# Side-chain edits at a minibinder interface

The target was a DUF3164 domain-containing protein from Flavobacteriales.

Target sequence: MNNLEQLLQKPISELSSAELEQVMTHKREQERQKEAKERADYEDEKEVFINDLAGAFREQAEKLKAIKSMAIGKGMELNRRIYEINGKEMKEGQKTFTIKNKKDNVKVVIDTQERFEFTEEAQVHISAIKDIFKEKFEQRNKGFYSLLDSILMRNSNGDYDAKLLTKARLQVRKIGDEALITEFDKLQDCMRVVGSSTYLRVYERDENKKWRDISLNFSSI

Starting binder: MKKLRLYIELDDDEDFTYEYELIGDFSELDEQDIRIAAALIAAKISTENEDEFEDGKLEVEYEL

A model of the two together, with the target as the first chain:
Amino acid sequence: MNNLEQLLQKPISELSSAELEQVMTHKREQERQKEAKERADYEDEKEVFINDLAGAFREQAEKLKAIKSMAIGKGMELNRRIYEINGKEMKEGQKTFTIKNKKDNVKVVIDTQERFEFTEEAQVHISAIKDIFKEKFEQRNKGFYSLLDSILMRNSNGDYDAKLLTKARLQVRKIGDEALITEFDKLQDCMRVVGSSTYLRVYERDENKKWRDISLNFSSI
Amino acid sequence: MKKLRLYIELDDDEDFTYEYELIGDFSELDEQDIRIAAALIAAKISTENEDEFEDGKLEVEYEL
């Protein structure tokens, strides 16, 4: 547009009202077009970054799955074989085994852990244990009572802490308090296995000969 | 005022013993109740620090 091009080269003071409106309309349209392009470029770059990052994460996740699957499979095979070489059978329900290299500076640990949940009856026995803690401690040592009560609290998943309560039960049985043994035993009967997970860990010895894990956790990098 | 000191032994080549102190008045507790509290608090500490323990073995001592 030759006429508009000429108007854009004039100082604003030399434009008529009609010419000024024409120039300002053009400049507003240019700004809208520039903003629209900048927004489209931003959206395109964001889309590429998100999808590329997800792709990279998926690729690494598949590699990690493959390593874990191979290592657990081979490790279990090796464990069975060393028992057979010694004329023995691997115990049913073996949860953890460790193998080390010849230099004793790398070890592989394969560990199977069960996950637990408590039935709704558990709260009956939790309440009973809480009452016993109250009777023994609340008026005599509020600090002990508060700490012991915390053993009975639900975790962030809304369920009781199965590992903690199992350890607590074992300690109570060692000491021999019959009322606590009864309630902790009944609480243990409220636990149900809801799954299991097999963990793989690889360790090396550091310069001080202490075992350090070779971590694959992003927060450890 | 008295302190209850807990000594929790790691089952990892004895790299370290975890020491924990509780401060309070224990004069109204009999020996059995002190043993119960010490053992249960040690179980709590062991569970909270499990990444630092191979805790298939939990041994607890205390002193007042």

None of these binders was made or tested, so every structure and binding outcome here is a prediction.

## The loop before the binder's helix, and the helix core

The first candidate carried Phe26Trp, at a loop residue that rested against the target's Asn141 and Phe144. This edit was predicted to worsen binding, so the starting binder remained the current lead. No reliable complex emerged; the larger ring may have fitted poorly.

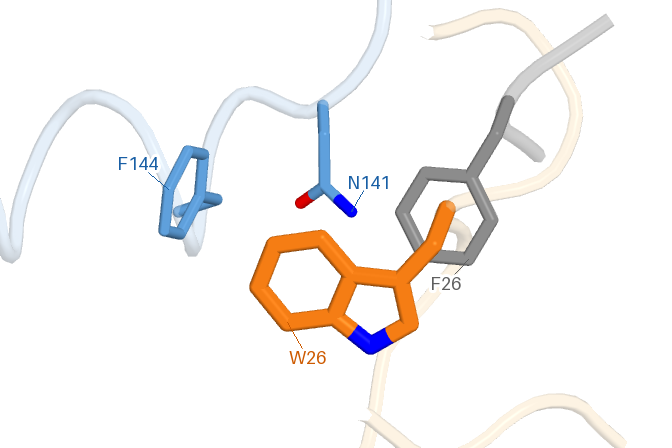
Phe26Trp beside target Asn141 and Phe144, with the old side chain gray, the new one orange and target residues blue. Dashes in these pictures mark polar contacts in a single prediction; the description keeps to bonds found in a majority of the models.

Asp25Leu changed the neighboring residue, whose backbone hydrogen-bonded to target Asn141. With this edit, the binder was predicted to grip worse. Its placement became uncertain. Leucine offers the same backbone groups, so a change in loop shape may have been responsible.

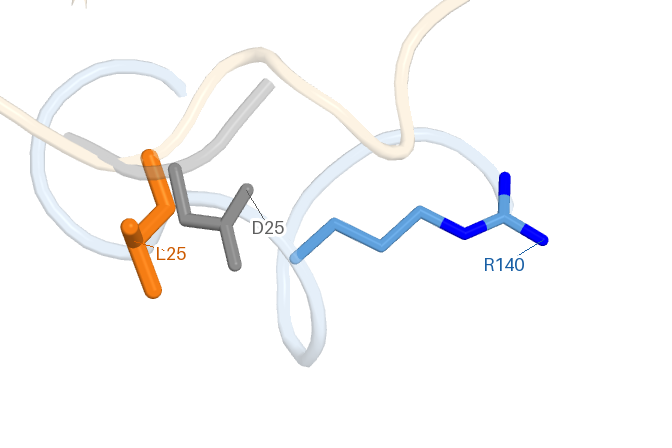
Asp25Leu shown with target Arg140.

Ile41Met altered a helix residue lying against target Phe144 and Leu147. It was expected to weaken the complex. Methionine kept both partners and also reached target Leu148, but its greater flexibility may have cost more than that contact repaid.

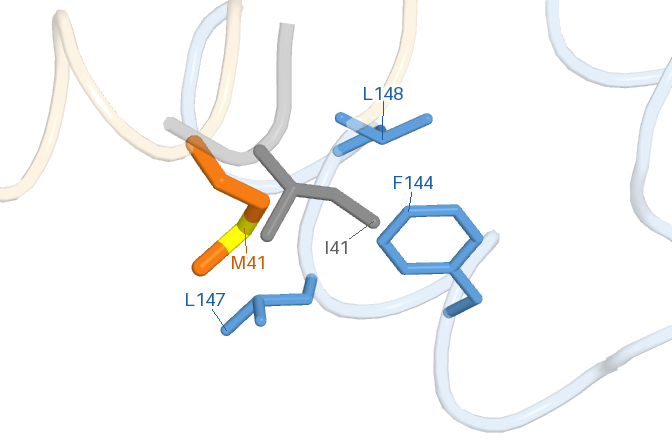
Ile41Met with target Phe144, Leu147 and Leu148.

Leu29Phe came with Glu50Pro. The loop's Leu29 touched target Phe137, Arg140 and Phe144, while the helix's Glu50 formed a salt bridge with target Lys163. The modeled complex suggested little change in binding. Phe29 added target Asn141 and Pro50 lost the bridge, so a gain and a loss may have canceled.

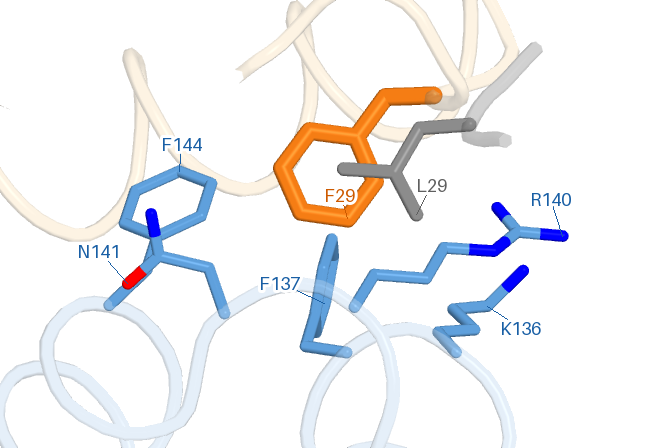
Leu29Phe among target Lys136, Phe137, Arg140, Asn141 and Phe144.

Consider Leu40Lys with Asp55Asn. The helix's Leu40 nestled among target Phe133, Leu148, Ala168 and Val172, whereas the loop residue Asp55 had no lasting partner. Predicted binding was far worse, and the binder could not be placed reliably. Burying a charge in a hydrophobic pocket was the likely cause, though neither edit was tried alone.

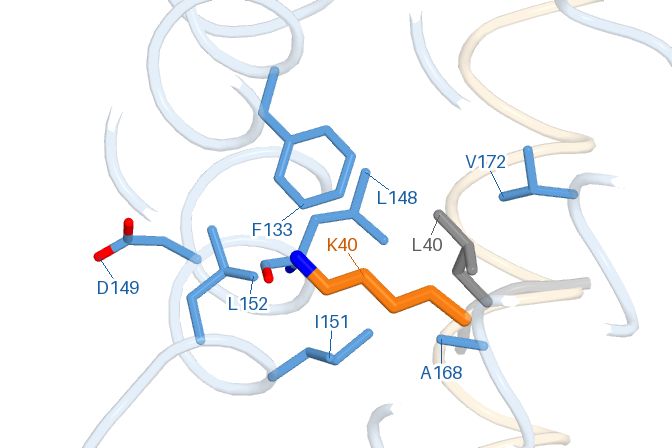
Leu40Lys, overlaid on the current lead's pose, among target residues including Phe133, Leu148, Ala168 and Val172.

## The interface rim and the flanks of the helix

Phe16Tyr and Glu28Asp changed a strand residue that lacked a stable target contact and a loop residue that leaned on target Arg140. With both, the predicted grip was worse. Tyr16 remained unengaged and Asp28 only grazed Arg140, perhaps because it was too short.

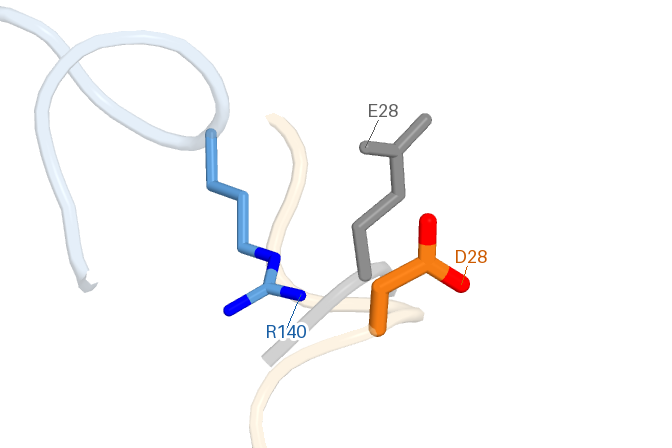
Glu28Asp beside target Arg140.

Ile36Thr was paired with Asp55Asn. The helix's Ile36 lay against target Ile175, Asp177 and Leu180, while Asp55 had no regular partner. The pair was expected to weaken the complex. Thr36 scarcely reached that patch and Asn55 stayed free. Lost hydrophobic packing probably outweighed gains elsewhere, including a salt bridge from binder Glu28 to target Arg140.

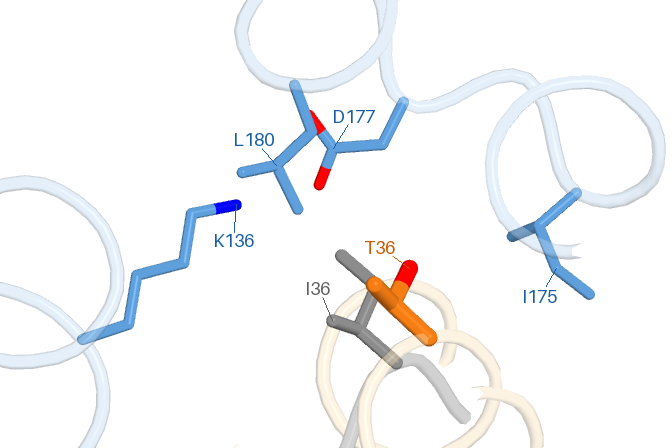
Ile36Thr with target Lys136, Ile175, Asp177 and Leu180.

Glu28Leu and Leu58Tyr replaced the loop residue on target Arg140 and a strand residue brushing target Gln171 and Lys174. The model suggested binding much like the current lead's. Leu28 still lay against Arg140, and Tyr58 hydrogen-bonded to Gln171. The charge at position 28 seemed dispensable, unless the new bond masked its loss.

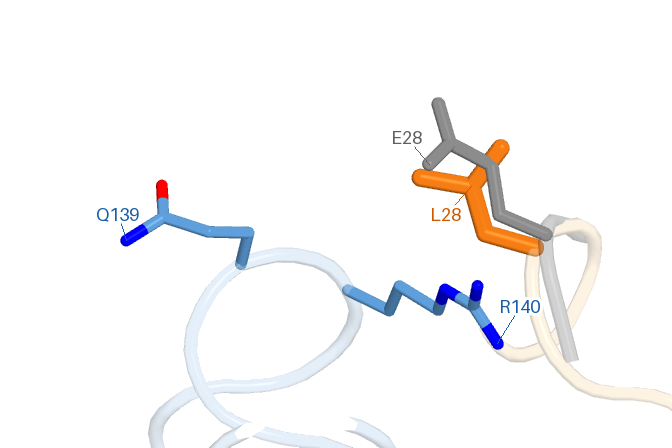
Glu28Leu with target Gln139 and Arg140.

Consider Ser46Arg, at a helix residue that hydrogen-bonded to target Lys167. It made predicted binding far worse and left no trustworthy arrangement of the two chains. A long, positive side chain beside lysine could have brought both crowding and repulsion.

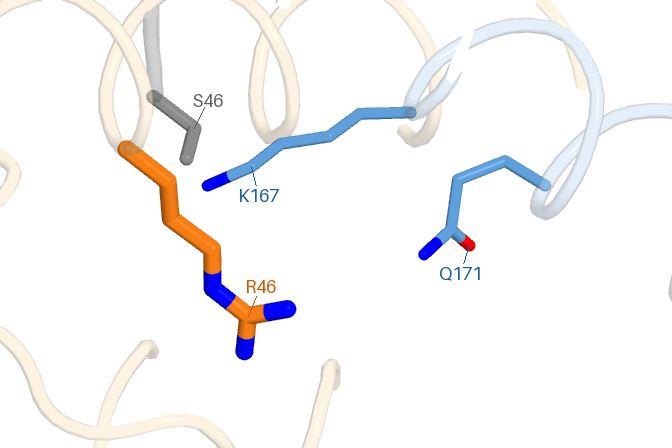
Ser46Arg near target Lys167 and Gln171.

Asp25Thr and Phe26Met together changed the loop residues that met target Asn141 and, through Phe26, target Phe144. With them, the binder was predicted to hold less well. Neither new residue maintained a target contact, suggesting that this stretch of loop had lost its footing.

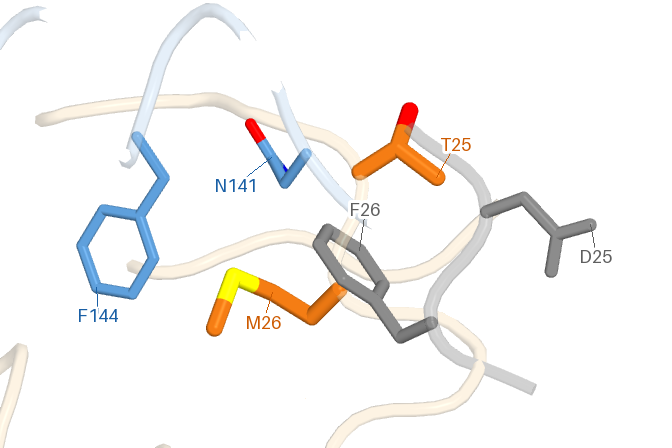
Phe26Met and Asp25Thr with target Asn141 and Phe144.

Gln32Trp and Ala43His both lay in the helix, where Gln32 skimmed target Ile175, Gly176 and Asp177, and Ala43 touched target Lys167. They were expected to weaken the complex greatly. No dependable binding geometry remained. Either larger side chain might have disturbed the seating of the helix.

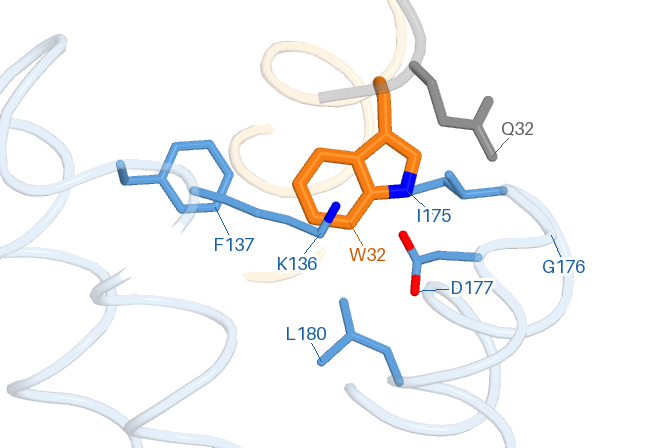
Gln32Trp among target residues including Ile175, Gly176 and Asp177.

Phe26Ile came with Glu54Gln, replacing the ring on target Asn141 and Phe144 and a loop residue just reaching target Lys107. The modeled complex suggested roughly unchanged binding. Ile26 kept Phe144, and Gln54 brushed target Tyr203. Hydrophobic contact with Phe144 may therefore have mattered more than an aromatic ring.

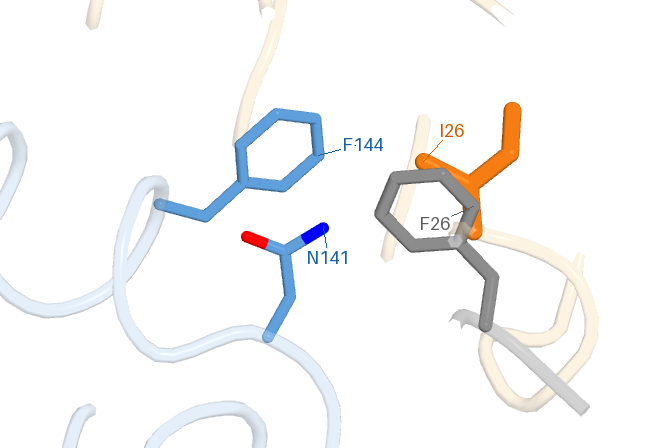
Phe26Ile beside target Asn141 and Phe144.

Consider Glu28Tyr, again at the loop residue resting on target Arg140. Predicted binding worsened. Tyr28 kept that contact and added a backbone hydrogen bond to Arg140, so the contacts did not explain the result.

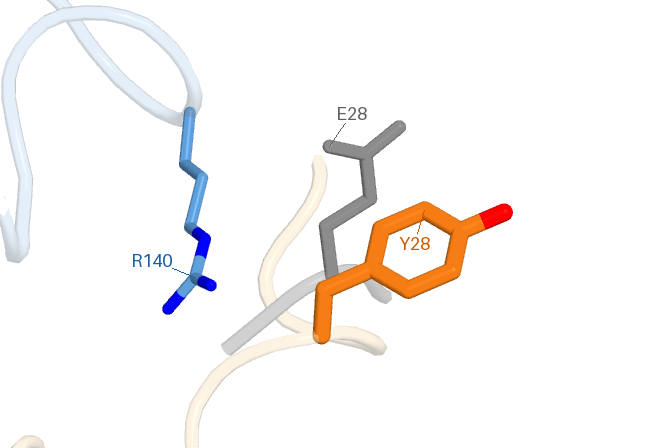
Glu28Tyr beside target Arg140.

## Around target Lys167 and the binder's periphery

Ala43Phe enlarged the small helix residue touching target Lys167. With it, the binder was predicted to grip better, and this candidate became the current lead. Phe43 lay against target Leu164 and Lys167, and the binder shifted. Its Ala37 reached target Leu148 and its Tyr62 reached target Leu147, while the losses included Ser46's hydrogen bond to Lys167. The benefit could have come from the ring's hydrophobic packing or from the new seating.

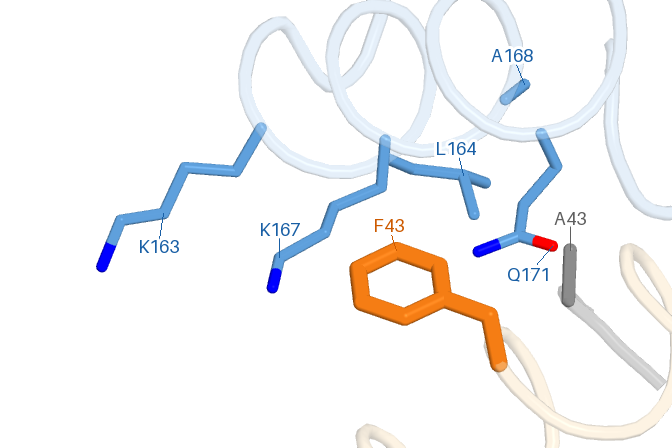
Ala43Phe with target Lys163, Leu164, Lys167, Ala168 and Gln171.

Asp12Leu and Asp15Gln removed two loop charges from this lead. Asp12 had no lasting partner, whereas Asp15 formed a salt bridge with target Lys167. The pair was expected to weaken the complex severely. The binder's position became unclear, plausibly through loss of the bridge, although leucine at position 12 could also have upset the loop.

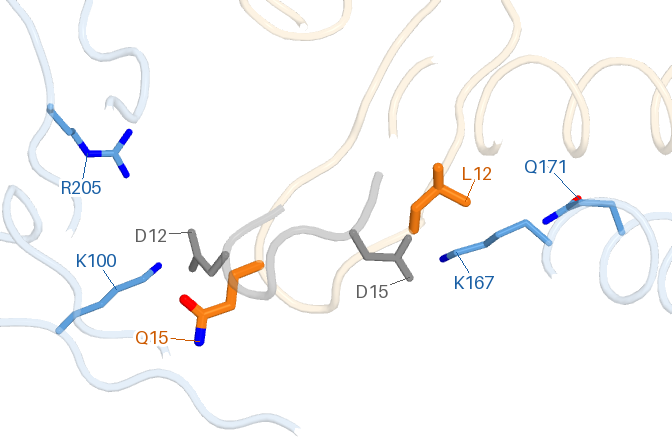
Asp15Gln and Asp12Leu, overlaid on the current lead's pose, with target Lys100, Lys167, Gln171 and Arg205.

Glu52Asp shortened a helix residue with no consistent target contact. The model suggested about the same binding as the current lead, and the edit was not kept. Asp52 was equally unengaged and carried the same charge, which probably explained the lack of effect.

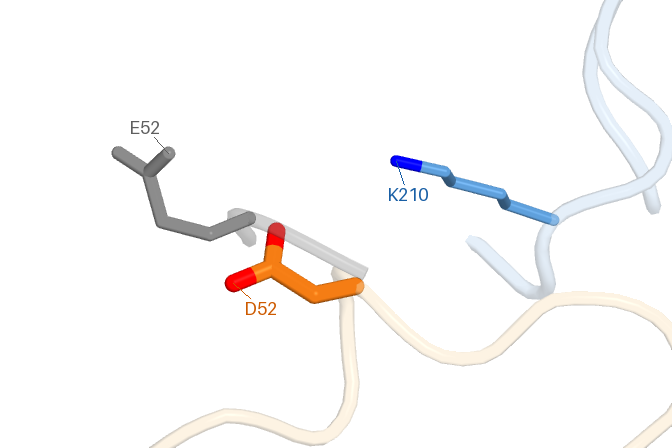
Glu52Asp shown with target Lys210.

Consider Asp12Glu with Phe43Ala, which lengthened the unpartnered loop acid and removed the ring lying on target Leu164 and Lys167. Predicted binding improved greatly, and both edits passed into the current lead. Glu12 still had no stable partner, and Ala43 only grazed target Leu164, Lys167 and Ala168. However, the binder's Asp15 now packed against Lys167, and its Phe16 met target Lys167 and Gln171. Glutamate may have helped indirectly by repositioning this segment.

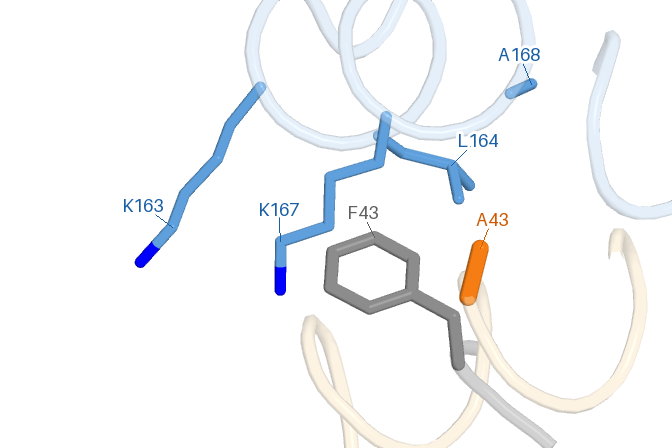
Phe43Ala with target Lys163, Leu164, Lys167 and Ala168.

## The pocket beneath the helix

Leu40Phe enlarged the residue seated among target Phe133, Leu148, Ala168 and Val172. It was expected to weaken the complex and was not kept. Phe40 retained those partners and added target Ile151 and Phe184, but the rigid ring may have suited the pocket's shape less well than leucine.

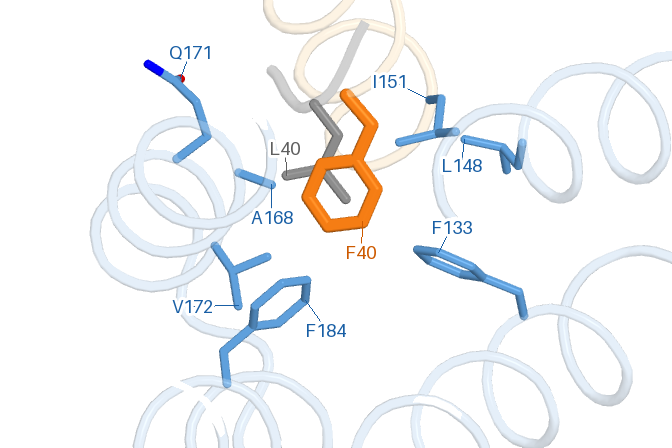
Leu40Phe among target Phe133, Leu148, Ile151, Ala168, Gln171, Val172 and Phe184.

## The whole interface

The best design overall was the candidate made by Asp12Glu and Phe43Ala: MKKLRLYIELDEDEDFTYEYELIGDFSELDEQDIRIAAALIAAKISTENEDEFEDGKLEVEYEL

Because position 43 had returned to alanine, it differed from the starting binder only by Asp12Glu, yet was predicted to bind far better. That comparison isolated the edit, although no direct contact accounted for its effect.

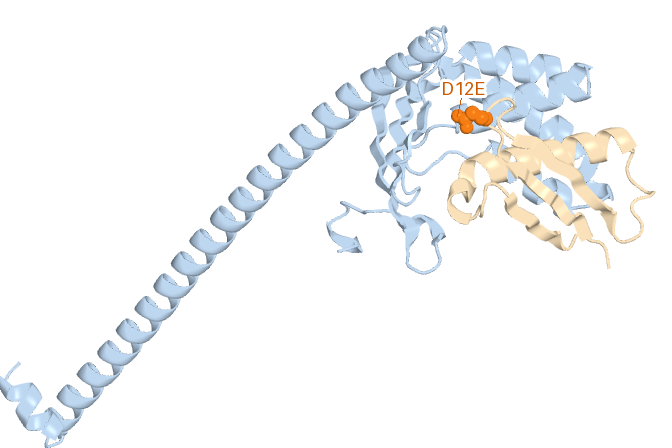
The final complex, with the target pale blue, the binder pale orange and the Asp12Glu side chain as orange spheres.

The predictions favored a hydrophobic binder face with closely fitted side chains: Leu40 in the pocket around target Phe133 and Leu148, Ile36 against target Ile175 and Leu180, and Ile41 against target Phe144 and Leu147. The binder's Phe26, Leu29 and Ala37 also covered Phe144, and isoleucine appeared tolerable at position 26.

Around that face, they favored acids opposite lysines, with binder Asp33 at target Lys136 and binder Asp15 at target Lys167. In the best design, the binder's Ser46 and Thr47 also hydrogen-bonded to Lys167, its Phe16 lay alongside, and position 12 held glutamate.

They disfavored positive charge at binder position 46 and, judging from paired edits, lysine at 40, a small polar residue at 36, and losing both acids at 12 and 15. They also disfavored leucine at 25, tryptophan at 26, tyrosine at 28, phenylalanine at 40 and methionine at 41. The last three all gained contacts while predicted binding fell, so added contacts alone were a poor guide.